# Designing a minibinder for a Pedobacter IS200-like transposase protein

The target was a transposase IS200-like domain-containing protein from Pedobacter.

Target sequence: MNTRKSIRLPDYDYSQAGEYFITICVNNRLNRLGEISDGKNILSVEGKIVDKWIVQLTEKFQTISIDDYIIMPNHIHLIIEIIHQNENQPSEIDKEEDHEKWRIARSKMLLPKIINYLKSNSSIEINRLNNEIGNKFWQPNYYEHIVRNEKEHLNISFYIENNPATWEEDRFNQPT

Starting binder: MDYFSIDELTKEEFKELAKKGAKLMEKKLKEREENGETQKEMVLKMTDEEFDLYMIAQMYKIIYGQ

The two are predicted to dock like this:
């Protein structure tokens, strides 16, 4: 089963969106979301719950799309696009500077709400399933990077698309 | 509530922390081999700061195609 998924808005011009690479880790780095076996990513019940709530993000937040994501055994990666809702674009000469300020502002205001929604809803459901009400399923922080150019996007997308092989090749993940 | 933004680092700071993370990982893998530890034992012993360095190194590698 392929665990890489993409949820994009049809017919939208993403050249003006803010693009964010997000990583969220399971607490204590435990392999709670699934396993990689023989080059295949097999989601656990918990991993499937997380998958459901990732899909729900675009229903809850009208200004986002999910360009790419993957659920790894102990963490998830997402590329989240946040879309301009109005025509307040900078002048031609300073568009990139004003766009940069906008991307940073959204990373401080909207992105934490998106991530908190995902973490809270998935953890509540997972903890109820396991009779672990109040357990901290997720690491408290998350890691984010503003994706600023096509090269970065392609590198990140390549990593996500080759995930089972990259997991198995990473010496950090190897059992020996 | 809390987050770690790579973009709060300068490009030079990001690169330097990624180098530290890569070096830390080689040290941890060597210690694991010498001590006969499982991967789980190694990971559970890592501090939050050590894991942050690992993640910074991984993100640098992912973003810049290493």
């Amino acid at each position: 089963m392929n665990t890489r998924k993409s949820i994009r808005l049809p017919d939208y011009d993403y050249s003006q969106a803010g693009e964010y690479f997000i990583t969220i880790c399971v607490n204590n780095r435990l392999n709670r979301l699934g396993e990689i076996s023989d080059g295949k990513n097999i989601l656990s019940v918990e991993g499937k719950i997380v998958d459901k709530w990732i899909v729900q993000l675009t229903e809850k937040f009208q200004t986002i799309s999910i360009d790419d994501y993957i659920i790894m055994p102990n963490h998830i990666h997402l590329i989240i696009e946040i879309i301009h809702q109005n025509e307040n674009q900078p002048s031609e000469i300073d568009k990139e500077e004003d766009h940069e300020k906008w991307r940073i502002a959204r990373s401080k205001m909207l992105l934490p709400k998106i991530i908190n929604y995902l973490k809270s809803n998935s953890s509540i459901e997972i903890n109820r399933l396991n009779n672990e009400i109040g357990n901290k399923f997720w690491q408290p922080n998350y890691y984010e990077h503003i994706v600023r150019n096509e090269k970065e996007h392609l590198n990140i997308s390549f990593y996500i698309e080759n995930n089972p092989a990259t997991w198995e090749e990473d010496r950090f993940n190897q059992p020996t | 509530m809390d987050y770690f933004s790579i973009d709060e680092l300068t490009k030079e700071e990001f690169k330097e922390l990624a180098k530290k993370g890569a070096k830390l990982m080689e040290k941890k893998l060597k210690e694991r081999e010498e001590n006969g530890e499982t991967q789980k034992e190694m990971v559970l012993k890592m501090t939050d700061e050590e894991f942050d360095l690992y993640m910074i190194a991984q993100m640098y590698k992912i973003i810049y195609g290493q």

All structures and binding outcomes here were computed by a predictive model rather than measured.

## The helical face and the N-terminal strand

Step 1 made M55Y+Y64H in helix 3 of the starting binder, the first reference. Binder Met55 lay against target Thr23, Cys25 and Tyr143, while binder Tyr64 grazed target Glu152 and Asn155. With these changes, the binder was predicted to roughly match the reference, and neither was kept. Of the methionine's partners, Tyr55 retained only Tyr143, and His64 had no lasting contact. The binder shifted, trading hydrogen bonds to target Glu144 for N-terminal contacts with target Tyr142 and Ile115, which may have evened things out.

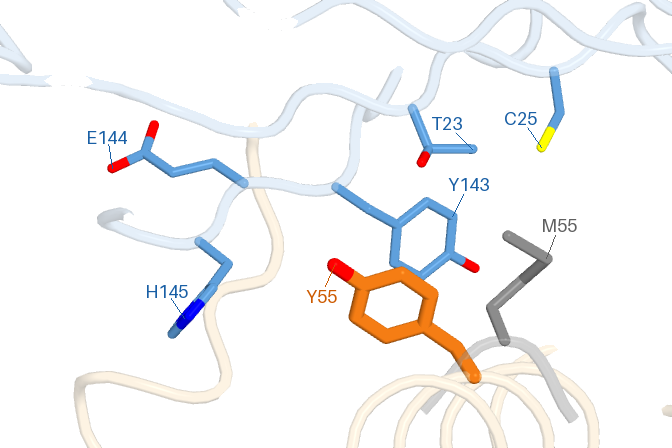
M55Y, with the old side chain gray, the new one orange, and target Thr23, Cys25 and Tyr143 blue. In every panel, a dashed line is a polar contact in that particular model; the text goes by what most predictions agree on, which may be fewer bonds.

Step 2 introduced Q39F+M46L. Binder Gln39 lay along target Asn173 to Pro175 and hydrogen-bonded to the backbone of target Phe172, which binder Met46 also touched. The variant showed improved predicted binding and became the reference. In a shifted pose, Phe39 met target Trp167 and Glu168, Leu46 formed a backbone hydrogen bond to target Arg29, and binder Ala22 and Ala57 reached Phe172. The added nonpolar contact plausibly outweighed lost polar bonds, though neither change was tested alone.

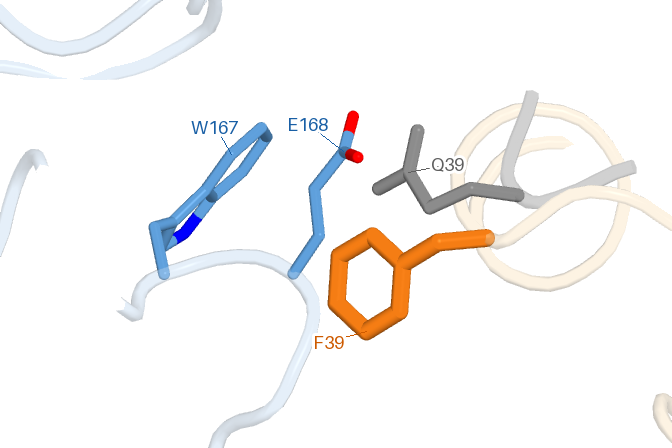
Q39F beside target Trp167 and Glu168, with the old binder laid onto the new pose.

Step 3 tested D2N+Y3I. Binder Asp2 paired its backbone with target Tyr142, and binder Tyr3 rested on that same residue. Predicted affinity fell sharply, and the pair was dropped. The model could not place the binder reliably, so there were no new contacts to interpret. The strand pairing may have been disturbed, but this step could not say by which change.

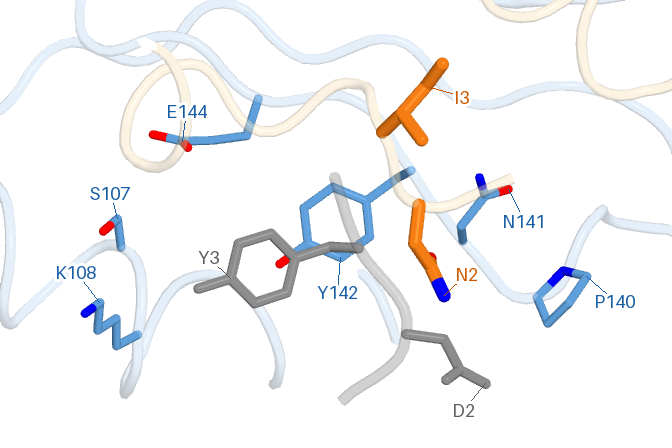
D2N+Y3I laid onto the reference pose near target Asn141, Tyr142 and Glu144.

## Contacts spread across the three helices

Step 4 combined E33R+L44F. Binder Glu33 had no regular partner, and binder Leu44 brushed target Asn28, Arg29 and Leu30. So modified, the binder was predicted to underperform the reference, which stayed. Arg33 found no partner either. Phe44 settled against Leu30, but binder Gln58 lost its hydrogen bond to target His77. Extra contact at one spot may have cost a good fit elsewhere.

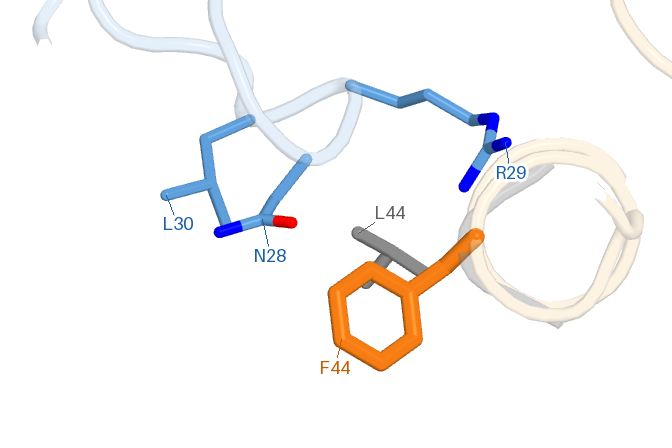
L44F next to target Asn28, Arg29 and Leu30.

Step 5 made Q58S+M59W. Binder Gln58 hydrogen-bonded to target His77, and binder Met59 sat against target Phe21, Thr23 and Tyr143. This variant showed reduced binding in the prediction and was set aside. Ser58 bonded to target Arg171 instead. Trp59 kept the methionine's partners and added a hydrogen bond to Thr23, but binder Met55 left target Cys25 and His75. The bulky indole may have crowded its neighbour, or the shorter serine may have given up a useful bond.

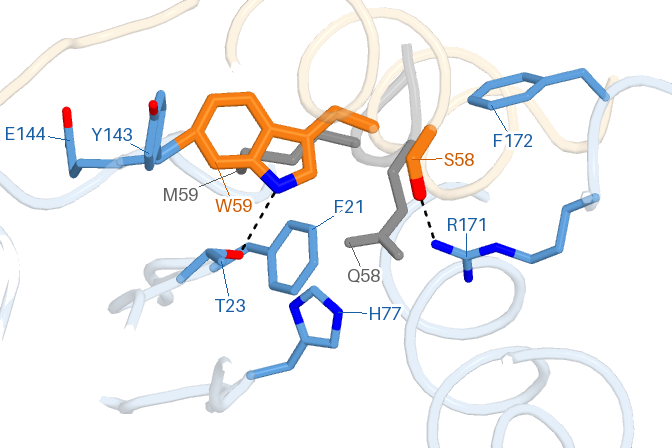
Q58S+M59W among target Phe21, Thr23, His77, Tyr143 and Arg171.

Step 6 tried F39I+Y64H. Binder Phe39 leaned on target Trp167 and Glu168, while binder Tyr64 skimmed target Glu152 and Asn155. The computed result was a loss in affinity, so the reference stood. Ile39 touched target Glu169 instead, His64 only grazed Asn155, and hydrogen bonds to target His77 and Arg171 disappeared. Since Y64H had been part of a neutral pair in step 1, losing the aromatic ring beside Trp167 seemed the likelier cause.

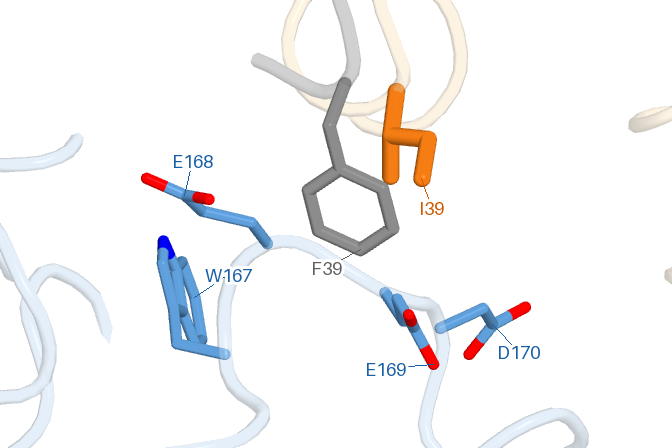
F39I near target Trp167, Glu168 and Glu169.

Step 7 brought in K15P+L46F. Binder Lys15 lay against target Pro175 and Thr176, hydrogen-bonding to the latter's backbone, and the backbone of binder Leu46 bonded to target Arg29. The resulting binder was expected to do worse than the reference and was discarded. Phe46 preserved its bond, but Pro15 lost hold of the target's tail, and the binder moved. Proline lacks both lysine's reach and the amide hydrogen a helix needs, which could explain the loss, although Phe46 may have contributed.

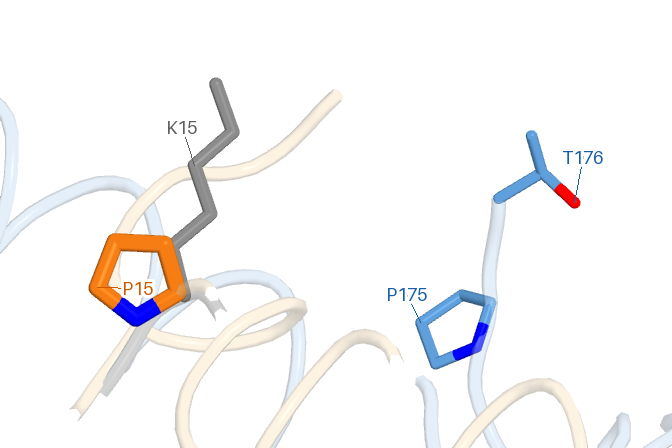
K15P by target Pro175 and Thr176.

## The strand edge and the target's Arg29 loop

Step 8 made F4G+D7E. Binder Phe4 paired its backbone with target Tyr142 and Glu144 and laid its ring on target Tyr143. Binder Asp7 hydrogen-bonded to target His145 and Ile146 and formed a salt bridge with target Arg148. The variant showed greatly reduced predicted binding and was rejected. No dependable arrangement emerged. Glycine removes the ring and favors strands poorly, while glutamate keeps the charge but extends it farther, so either could have undone this anchor.

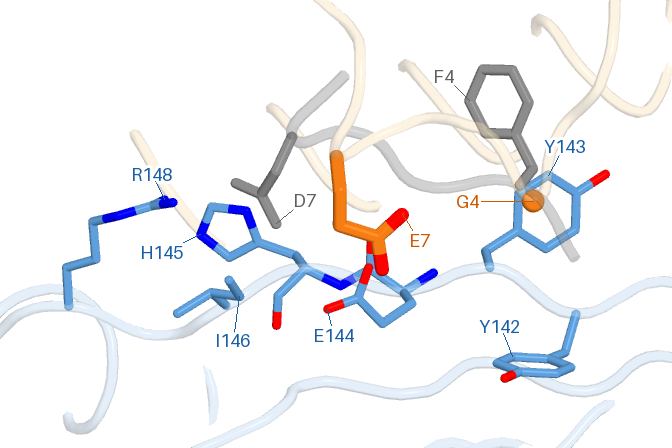
F4G+D7E laid onto the reference pose along target Tyr142 to Ile146 and Arg148.

Step 9 tested V43E+D48Y. Both original binder residues engaged target Arg29, Val43 by nonpolar contact and Asp48 through a salt bridge. The model predicted a loss in affinity, and neither change was retained. Glu43 hydrogen-bonded to target Asn74 and Tyr48 to target Asn28, while the binder slid and lost contacts with target His75, Glu168 and Phe172. The new bonds apparently did not make up for letting go of the arginine.

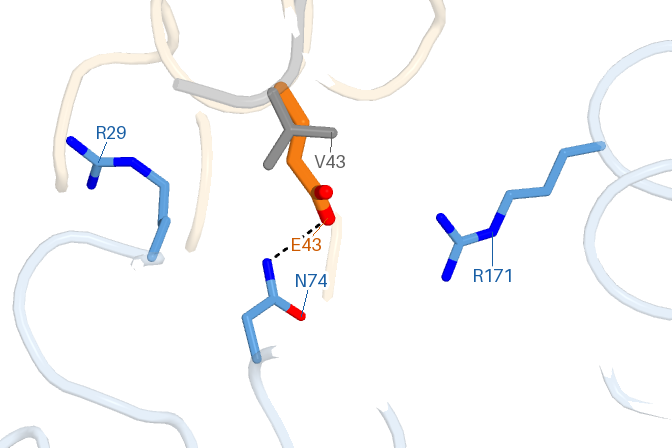
V43E near target Arg29, Asn74 and Arg171.

Step 10 paired V43I+G65S. Binder Val43 touched target Arg29, and binder Gly65 was just within reach of target Asn155. With both in place, the binder was predicted to fall short of the reference, which remained. Ile43 still met Arg29 and Ser65 gained a backbone hydrogen bond to Asn155, while binder Lys61 lost its bond to target Arg171. These modest differences did not clearly explain the result.

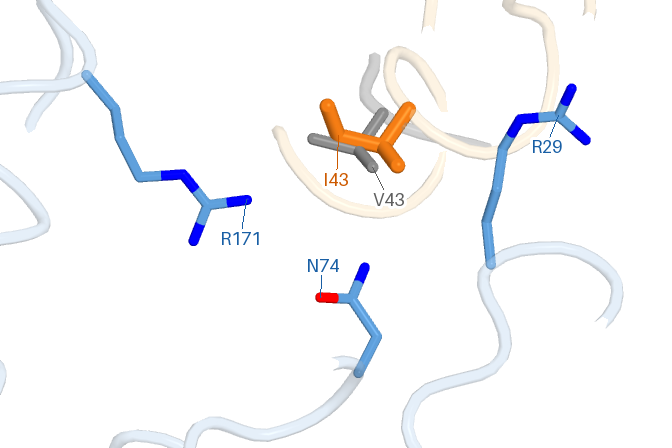
V43I with target Arg29, Asn74 and Arg171.

Step 11 introduced L29N+M59I. Binder Leu29 made only glancing contact with target Asp170, and binder Met59 sat against target Phe21, Thr23 and Tyr143. The variant showed stronger modelled binding and became the reference. Both new residues kept the same partners, and binder Lys40 reached target Asn31, although hydrogen bonds to target Glu144 and Arg171 were lost. Compact isoleucine may have fitted the aromatic patch better, or asparagine may have suited a polar spot, but the contacts did not settle it.

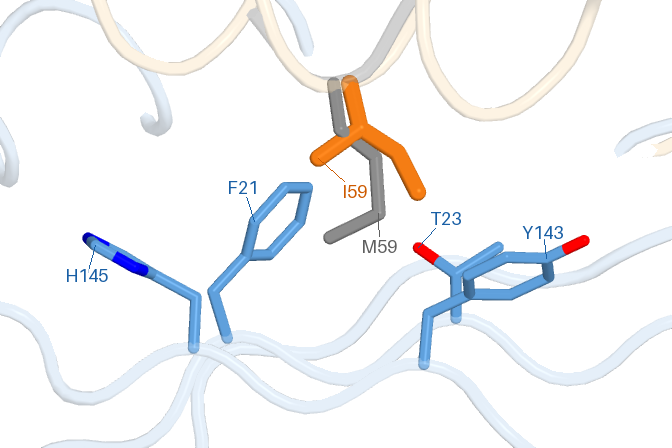
M59I against target Phe21, Thr23 and Tyr143.

Step 12 made I6Y+L46F. Binder Ile6 paired its backbone with target Glu144 and touched target His145, while binder Leu46 had its backbone bond to target Arg29. The prediction was a large loss in affinity, and the reference held. The binder's position became too uncertain to read. L46F had allowed a readable pose in step 7, so suspicion fell mainly on Tyr6, perhaps too large beside His145, though the background differed.

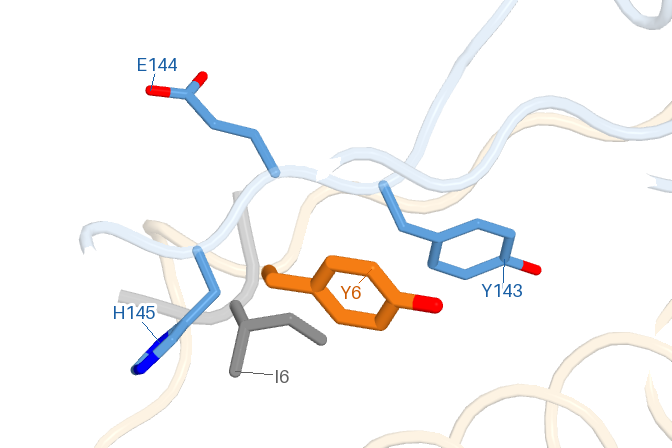
I6Y laid onto the reference pose by target Tyr143, Glu144 and His145.

## Helix 3 and the flanking contacts

Step 13 combined Y3I+I62A. Binder Tyr3 rested on target Tyr142, and binder Ile62 contacted target Phe21, His77, Ile156 and Tyr159. Carrying both, the binder was predicted to perform about as well as the reference and did not replace it. Ile3 touched target Tyr143. Ala62 lost His77 but kept Phe21 and Tyr159 and made a backbone hydrogen bond with Ile156, perhaps in compensation. Y3I was tolerated here, which hinted that D2N, or the combination, had caused the drop in step 3.

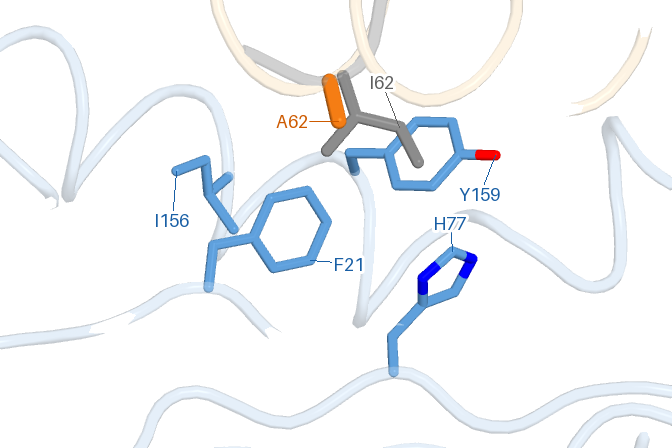
I62A among target Phe21, His77, Ile156 and Tyr159.

Step 14 tried M1I+I56L. Binder Met1 lightly touched target Asn141, as binder Ile56 did target Tyr143. The variant showed essentially unchanged predicted binding and was not carried forward. Ile1 had no persistent partner, while Leu56 sat more fully against Tyr143. These conservative swaps probably lay too near the margin of the interface to matter.

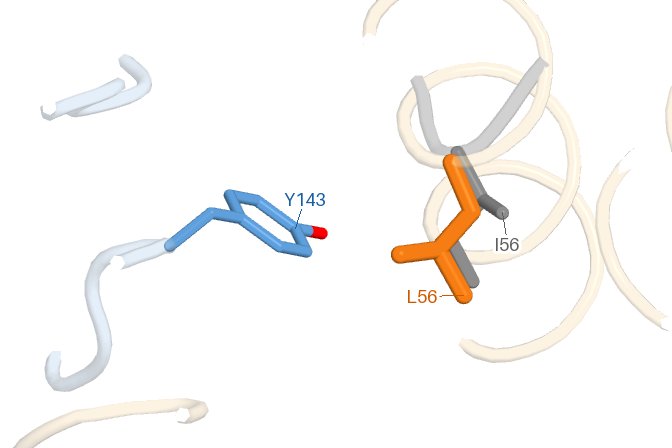
I56L beside target Tyr143.

Step 15 tested L46V+F51N. Binder Leu46 bonded through its backbone to target Arg29, and binder Phe51 covered target Cys25 and Arg29. Computed affinity dropped steeply, leaving the reference in place. No trustworthy complex was obtained. Small, polar asparagine could hardly replace a ring's broad nonpolar surface, and branched valine may have strained the binder's loop, but their effects could not be separated.

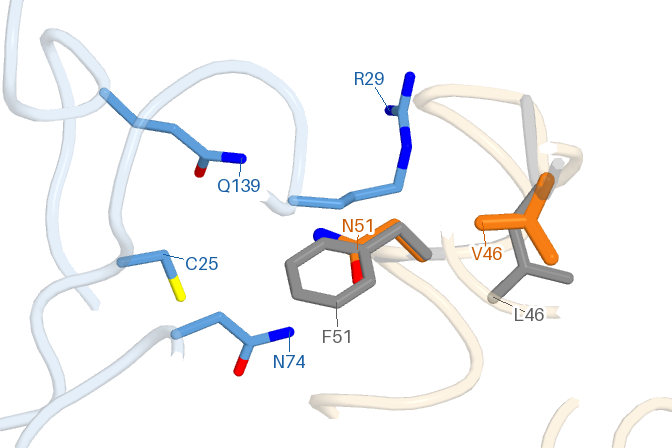
L46V+F51N laid onto the reference pose near target Cys25, Arg29, Asn74 and Gln139.

Step 16 made Y54V+I62F. Binder Tyr54 grazed target Trp167, and binder Ile62 lay against target Phe21, His77, Ile156 and Tyr159. With this pair, the binder was predicted to outperform the reference and took its place. Val54 only brushed target Phe172. Phe62 kept the isoleucine's partners, reached target Ile160 and Asn163, and added a backbone bond with Ile156, while binder Lys15 regained the target's tail. Alanine had been tolerated at 62, so bulk seemed optional, but the ring probably used spare room in this pocket. Val54 may also have helped.

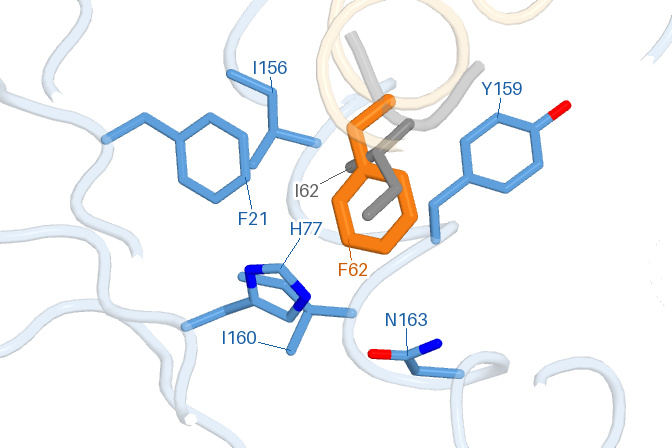
I62F surrounded by target Phe21, His77, Ile156, Tyr159, Ile160 and Asn163.

Step 17 introduced F39N+A57Y. Binder Phe39 contacted target Trp167 and Glu168, and binder Ala57 sat against target Phe172. The variant showed much weaker predicted binding and was dropped. The binder repositioned, with Asn39 touching Phe172, Tyr57 finding no stable partner, and binder Lys15 releasing the target's tail. As in step 6, losing the ring at 39 probably hurt, and tyrosine may not have fitted where alanine had.

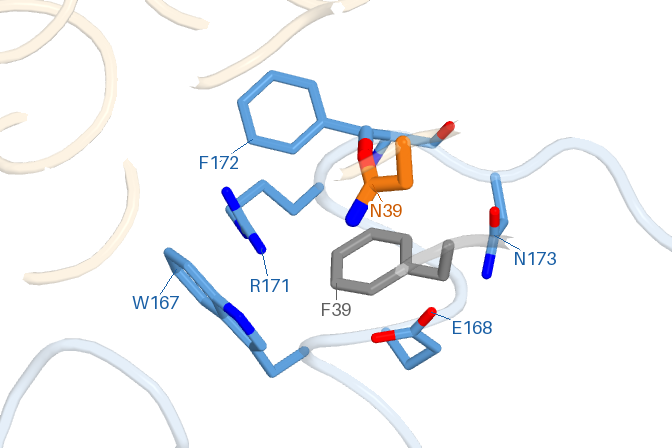
F39N near target Trp167, Glu168 and Phe172.

## The complete interface

The best design was the reference from step 16, carrying L29N+Q39F+M46L+Y54V+M59I+I62F. It was predicted to bind far better than the starting binder, with a confidently modelled interface.

Final binder: MDYFSIDELTKEEFKELAKKGAKLMEKKNKEREENGETFKEMVLKLTDEEFDLVMIAQIYKFIYGQ

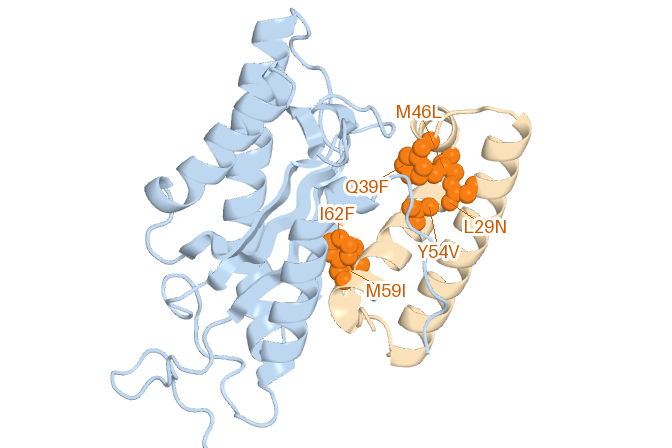
The final complex, with the target pale blue, the binder pale orange, and side chains differing from the start as orange spheres.

## What this target wants from a binder

Because changes came in pairs, preferences at single positions remained inferences. The predictions favored a short binder strand paired with target Tyr142 to Glu144, supported by binder Phe4 and Ile6, with binder Asp7 reaching target His145 and Arg148.

They also favored a largely nonpolar face on helix 3. Binder Phe51 and Met55 covered the area around target Cys25, medium-sized Ile59 met target Phe21 and Tyr143, and aromatic Phe62, with Ile63 beside it, occupied the surface around target Phe21 and Ile156. Binder Gln58 added a hydrogen bond to target His77.

On the flanks, the predictions favored an aromatic ring at binder position 39 for target Trp167, small Ala57 against target Phe172, and Lys15 along the target's tail. Target Arg29 was best served by binder Val43, the Leu46 backbone and acidic Asp48.

The changes to avoid, on these predictions, were removing the rings at binder positions 4, 39 or 51, putting large aromatics at 6, 46, 57 or 59, placing proline at 15, and trading away the Arg29 salt bridge. A new hydrogen bond was not enough by itself, since several variants gained one and were still predicted to bind less well.